# Binder side-chain replacements against a DUF3859 domain-containing protein

The target is a DUF3859 domain-containing protein from Rhodobacterales.

Target sequence: MLRSVLALLLVSGPALAETAQYDPDRFEVTQGVFCEVPSSGRIEAPGTVAGHIELFAESPEFEWLTNVVPAVNGLSFGVKTEALDGMVYDGVVLTLTHPQFAESGATAQSYVTMLGGASSSINAYTFDTKEELATGTWSFTATRNGDILYSALFEVVPPEAAPEIASACGGLPIS

Starting binder sequence: QSFAEEFQEAFEEFLEEYREEKGLSEEEYESLKKFVSGDEIVNIQLKDFDHDRFVDFLRKFLEENQ

The two are predicted to dock like this:
Amino acid sequence: MLRSVLALLLVSGPALAETAQYDPDRFEVTQGVFCEVPSSGRIEAPGTVAGHIELFAESPEFEWLTNVVPAVNGLSFGVKTEALDGMVYDGVVLTLTHPQFAESGATAQSYVTMLGGASSSINAYTFDTKEELATGTWSFTATRNGDILYSALFEVVPPEAAPEIASACGGLPIS
Amino acid sequence: QSFAEEFQEAFEEFLEEYREEKGLSEEEYESLKKFVSGDEIVNIQLKDFDHDRFVDFLRKFLEENQ
Repeated sequence: MLRSVLALLLVSGPALAETAQYDPDRFEVTQGVFCEVPSSGRIEAPGTVAGHIELFAESPEFEWLTNVVPAVNGLSFGVKTEALDGMVYDGVVLTLTHPQFAESGATAQSYVTMLGGASSSINAYTFDTKEELATGTWSFTATRNGDILYSALFEVVPPEAAPEIASACGGLPIS
Repeated sequence: QSFAEEFQEAFEEFLEEYREEKGLSEEEYESLKKFVSGDEIVNIQLKDFDHDRFVDFLRKFLEENQ
């Protein structure tokens, strides 16, 4: 019987891409979750509900490598992208889709960003308001010059469905 | 066929189905087409957008291109 071990070699090629799609010869794409960090500034972003995006002096590190995100204030989640050619990709439109927000009515937001550079880049969303705690599937899609660079899905869940993450950023009650 | 070309073709098929299902106006249809092309910032918060239908499309595309 000749059904040999070659199948193991084929499995070693693709990354865990079942929730994200990208060209692995061009990019390394990682999804993750972290506790909100202070921003170093902001840029106007009229295609977003907040009207701006936050900047970080250093790229935050993912505390959890997962696409399952509990809907709690002060939690951030997103995509870290490394351009394997070391180039900066400017003029990237990042589009987020999500369940409809109860107050604004929004189902999509977008802004211009860049990917890659000397190290990785991160694009993350932080739950800041009540309406942003919208459970369901969220998507991040990055496009440039009409070409898709990546698409990634997140499952935003009730806090009780991911309790370890949900409680990690809340701190201890003050008594 | 490149990843981007495959996605574009699949997305165009989704848009045709979606347009028929929802009865989109020409303006609504053109706005949704620009969603993936990156030709402009999405300046609308797509309030009547069927997000679940779009998620189904993305999941199918991801499964078929694993």

All structures and binding effects are computational predictions, not experimental measurements.

## 1. R59->E

R59->E, in binder helix 3, seems to diminish predicted affinity sharply. The arginine hydrogen-bonds to target T137 and forms a salt bridge with target E155. Glutamate loses both interactions and places a negative charge beside E155, probably exchanging attraction for repulsion. Binder loop residues K47 and F49 also lose contacts. The starting design remains the reference, the best design so far.

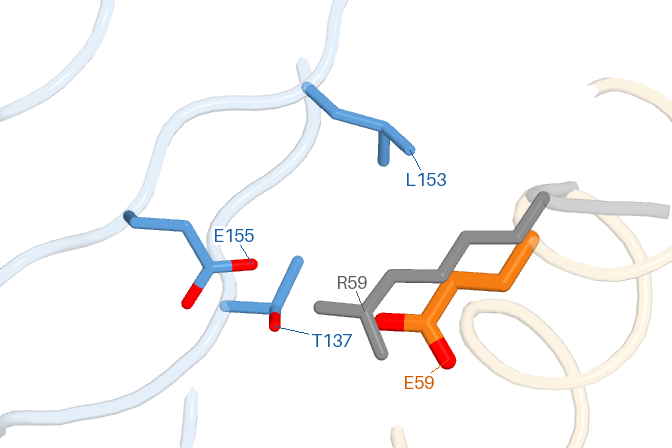
R59->E near target T137, L153 and E155, with the old side chain gray, the new one orange and target residues blue. These views use one predicted model apiece and draw its polar contacts as dashes; a bond that most other predictions lack is treated as absent in the text.

## 2. S37->V, V42->L and R59->L

Given S37->V, V42->L and R59->L together, the model expects much weaker binding. In the reference, binder S37 in helix 2 grazes target T143 and G146, and loop residue V42 hydrogen-bonds through its backbone to target S110. The mutant has no reliably predicted placement on the target. Leucine cannot reproduce the salt bridge of R59, but the effect cannot be assigned to any one replacement. None is kept.

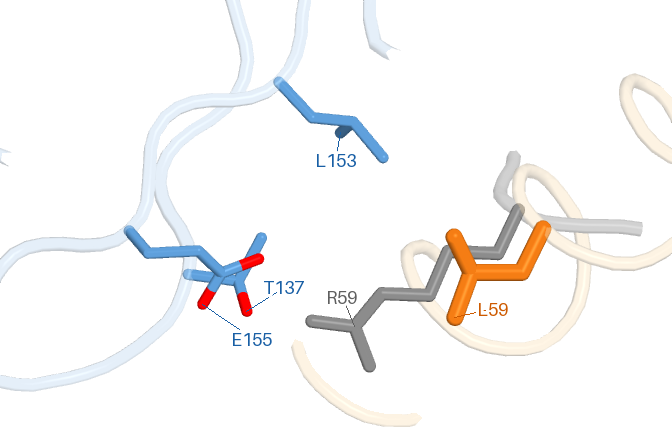
R59->L, with the mutant overlaid on the earlier design's pose, near target T137, L153 and E155.

## 3. R59->I

If R59->I is made alone, predicted binding falls steeply. Isoleucine makes only glancing contact with target L153 and offers nothing polar to T137 or E155. Binder L46 and L62 also lose packing against target A108 and A20, respectively. Because this side chain is uncharged, losing arginine's interactions appears costly even without repulsion. The reference is unchanged.

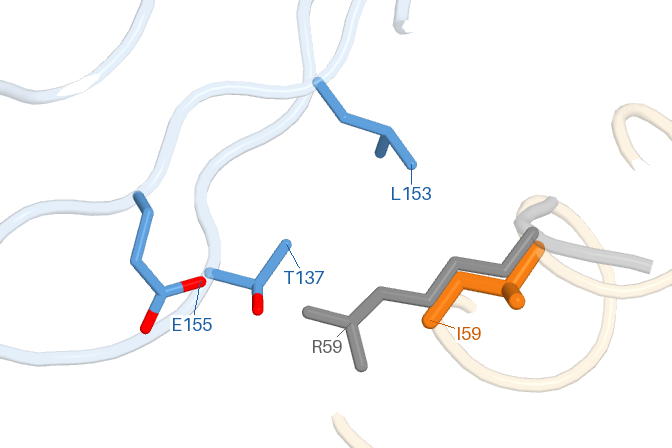
R59->I near target T137, L153 and E155.

## 4. Q8->M

When Q8->M is modeled in binder helix 1, the complex is stabilized. Glutamine only brushes target G146, and methionine makes no consistent contact with the target, so the contacts do not explain the gain. This mutant becomes the reference.

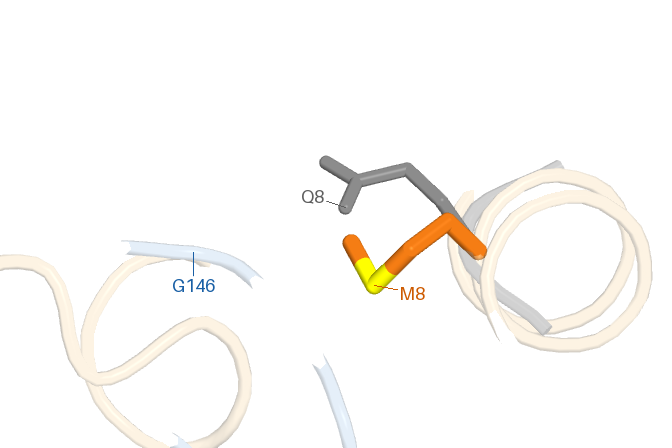
Q8->M near target G146.

## 5. F3->L

With F3->L in helix 1, the binder is predicted to bind much less readily. The phenylalanine ring lies against target Q21, Y22 and I148, whereas the smaller leucine retains only Q21. Binder F7 gains contact with Q21, and M8 and F11 with I148, but binder L46 and K47 lose backbone hydrogen bonds to target T107 and Q100. The penalty may reflect this wider rearrangement as much as the missing ring. The replacement is discarded.

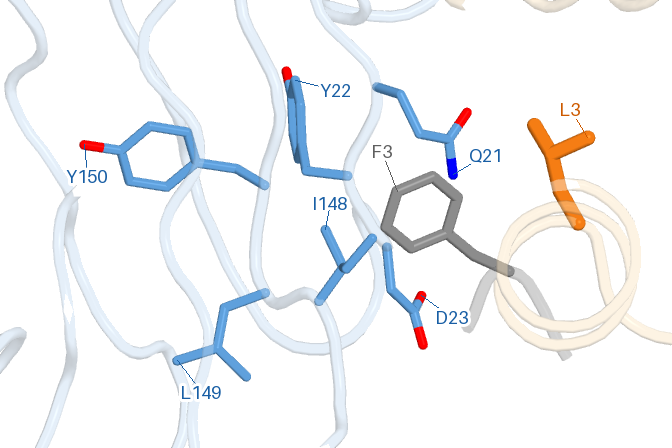
F3->L near target Q21, Y22, D23, I148, L149 and Y150.

## 6. R59->S

R59->S appears to weaken modeled binding greatly. Serine makes marginal contact with target L153 and, although polar, does not recover the bonds to T137 and E155. Taken with the other replacements here, this suggests that the site needs arginine's reach and positive charge. R59 is retained.

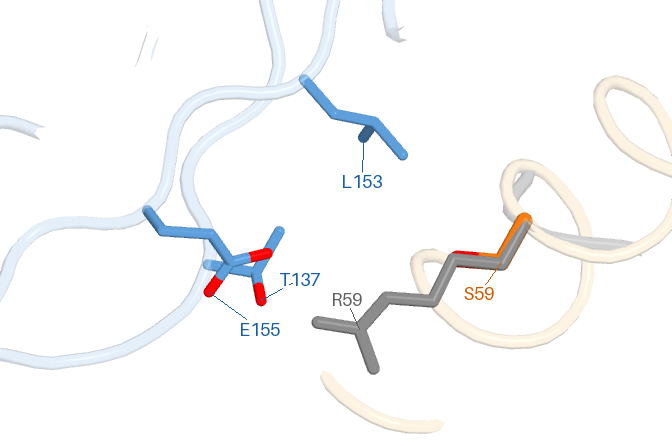
R59->S near target T137, L153 and E155.

## 7. F7->E

Given F7->E in binder helix 1, the expected affinity is far lower. F7 rests against target I148 in the reference, while the mutant cannot be positioned on the target with confidence. A carboxylate is probably a poor partner for this hydrophobic strand residue. F7 stays.

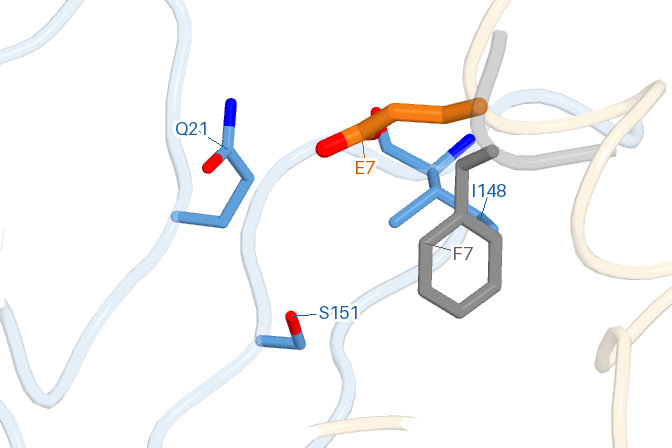
F7->E near target Q21, I148 and S151.

## 8. H51->N

If H51->N is introduced in binder helix 3, predicted binding goes up. Histidine hydrogen-bonds to target T97 and the backbone of T137, and lies against T97, H98 and P99. Asparagine gives up the P99 contact but keeps the others and adds a hydrogen bond to the backbone of target H98. The compact amide seems to suit this polar site, despite binder F35 and L62 losing contacts elsewhere. The mutant becomes the reference.

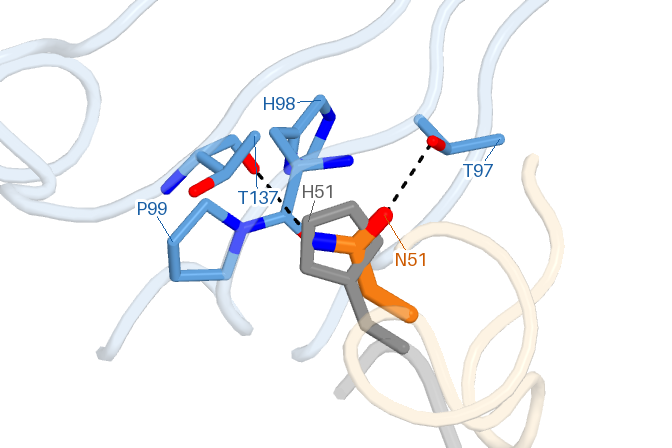
H51->N near target T97, H98, P99 and T137.

## 9. N51->D

When N51->D is modeled, the complex is strongly destabilized. The binder adopts a different pose, in which aspartate has no persistent target contact and the bonds to target T97, H98 and T137 are gone. Aspartate resembles asparagine in size but is charged and lacks a side-chain hydrogen-bond donor, which may explain the difference. N51 is retained.

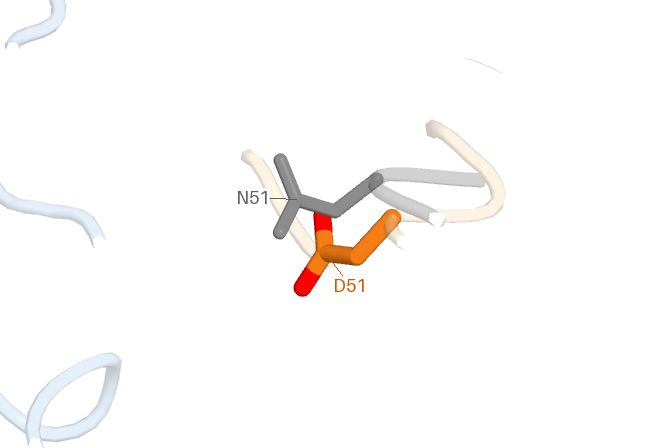
N51->D, with the old binder overlaid on the new pose and no target residue close enough to draw.

## 10. E28->Q

Carrying E28->Q in helix 2, the binder is predicted to bind about as before. Neither side chain engages the target consistently, so removing this charge probably matters little to the interface. The replacement is not adopted.

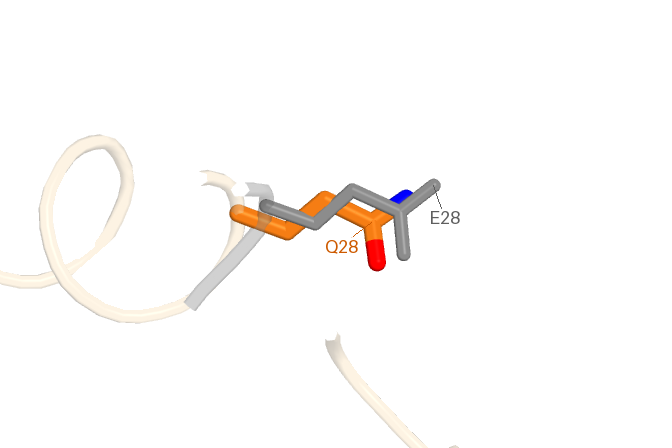
E28->Q, with no target residue close enough to draw.

## 11. M8->N, F11->L and L62->I

Together, M8->N, F11->L and L62->I seem to enhance predicted affinity. In binder helix 1, M8 skims target G146 and I148 in the current reference, whereas N8 hydrogen-bonds to the G146 backbone. Neither F11 nor L11 makes a lasting target contact. In helix 3, L62 meets target T19 and Q21, while I62 spreads across E18, T19, A20 and L153.

Binder I41 also gains packing against target S110 and Y111, although binder L46, K47 and F49 lose hydrogen bonds. The new bond at position 8 and the broader packing at 62 may both help, but their contributions are not isolated. All three replacements enter the reference.

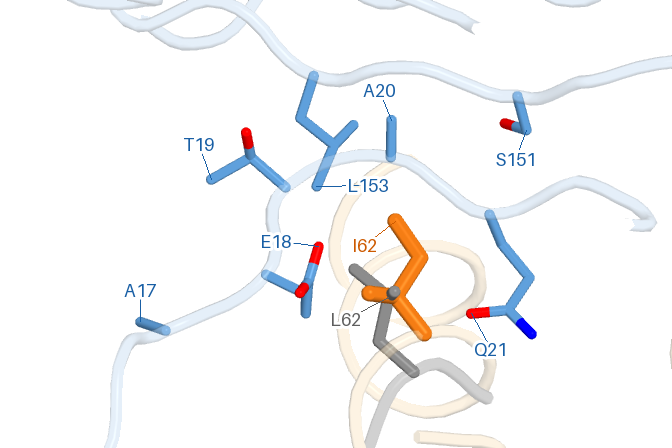
L62->I near target A17, E18, T19, A20, Q21, S151 and L153.

## 12. V36->L

Given V36->L in binder helix 2, the model expects essentially unaltered binding. Neither residue has a stable contact with the target, consistent with the added bulk having little effect. The reference keeps V36.

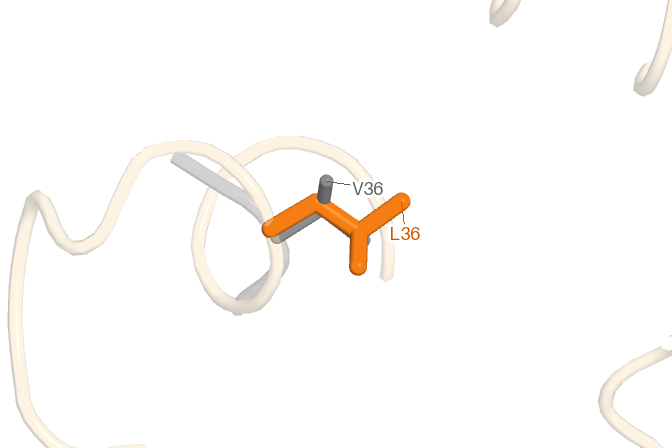
V36->L, with no target residue close enough to draw.

## 13. F3->L

If F3->L is made in the current reference, predicted binding stays about level. Binder F3 now contacts target Q21, Y22, D23 and I148, and leucine preserves all but D23. In mutant 5, the same replacement lost Y22 and I148. Covering this patch may therefore matter more than aromaticity, with leucine's ability to do so depending on the rest of the binder. F3 is kept.

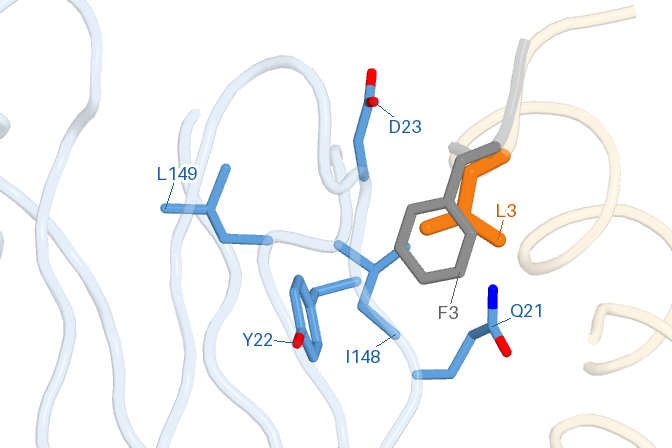
F3->L near target Q21, Y22, D23, I148 and L149.

## 14. D48->G

When D48->G is modeled in the binder loop before helix 3, the complex is destabilized. Neither residue contacts the target steadily, but the neighboring positions change. Binder Q45 leaves target V49, and binder L46 and K47 lose backbone hydrogen bonds to target T107 and Q100, while binder F49 gains packing with T107. Glycine may loosen a loop whose shape supports these bonds. D48 is retained.

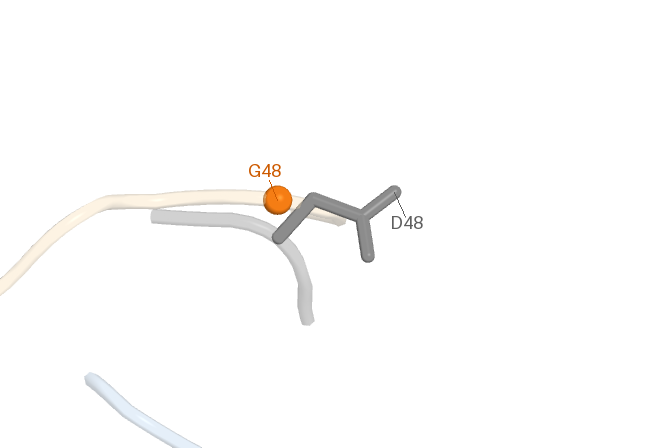
D48->G, with no target residue close enough to draw.

## 15. N51->L

With N51->L, the binder is expected to bind far less readily. Leucine still sits against target T97 and H98 but cannot form asparagine's side-chain hydrogen bonds. Binder F35 also loses target Q109 and S110, and new contacts from binder Q45, I62 and N65 do not appear to compensate. Across histidine, asparagine, aspartate and leucine, the results suggest that position 51 needs a hydrogen-bond donor. The reference is unchanged.

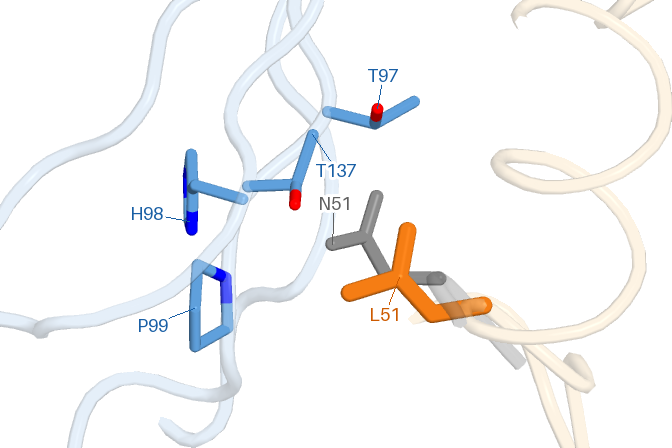
N51->L near target T97, H98, P99 and T137.

## 16. Q45->V

Q45->V, in the binder loop, seems to increase predicted affinity. Glutamine contacts target V49 and A106, and valine extends this packing to target G47 and T48. Binder L46 and F49 regain backbone hydrogen bonds to target A108 and T107, respectively, while binder S37 loses its bond to target T143. The small, branched, hydrophobic side chain may fit these target loops more closely and favor an extended backbone suited to pairing. The mutant becomes the reference.

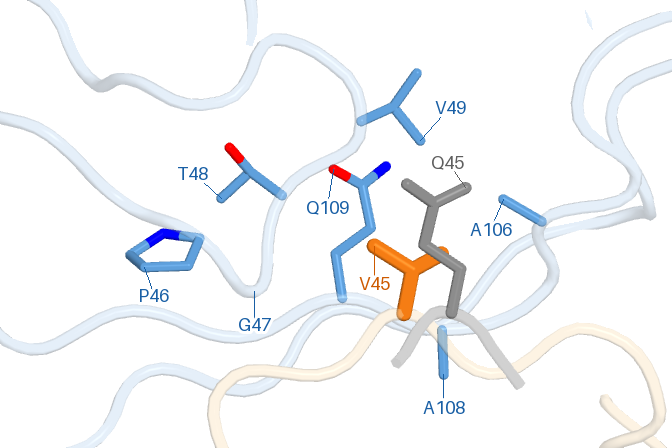
Q45->V near target P46, G47, T48, V49, A106, A108 and Q109.

## Final design and interface requirements

Mutant 16 is the best design overall. It differs from the start by Q8->N, F11->L, Q45->V, H51->N and L62->I. Its predicted binding is far better, and its interface is modeled with confidence.

Final binder sequence: QSFAEEFNEALEEFLEEYREEKGLSEEEYESLKKFVSGDEIVNIVLKDFDNDRFVDFLRKFIEENQ

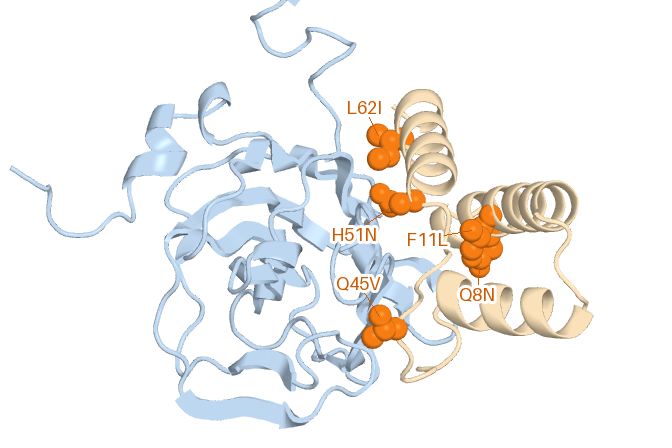
The final complex, with the target pale blue, the binder pale orange and side chains that differ from the start shown as orange spheres.

In binder helix 3, the predictions favor a long, positive side chain at 59, paired with target E155 and T137. They also favor a compact, neutral hydrogen-bond donor at 51, where asparagine engages target T97 and the H98 and T137 backbones. Acidic or aliphatic residues are disfavored at both positions, as is serine at 59.

In helix 1, the predictions favor hydrophobic residues at 3 and 7 covering target I148, with position 3 also reaching Q21 and Y22. Phenylalanine is the more dependable choice at 3, and glutamate is best avoided at 7. Binder N8 and I62 make useful-looking contacts, but their benefit is supported only in combination with L11. Binder F35, I41, F54, V55 and L58 supply further hydrophobic packing that was not varied.

In the binder loop, the predictions favor valine at 45 and a shape that preserves the backbone hydrogen bonds from L46, K47 and F49 to target Q100, T107 and A108. Conservative changes are tolerated at noncontacting binder positions 28 and 36, but glycine at 48 is disfavored even though that position also lacks a steady target contact.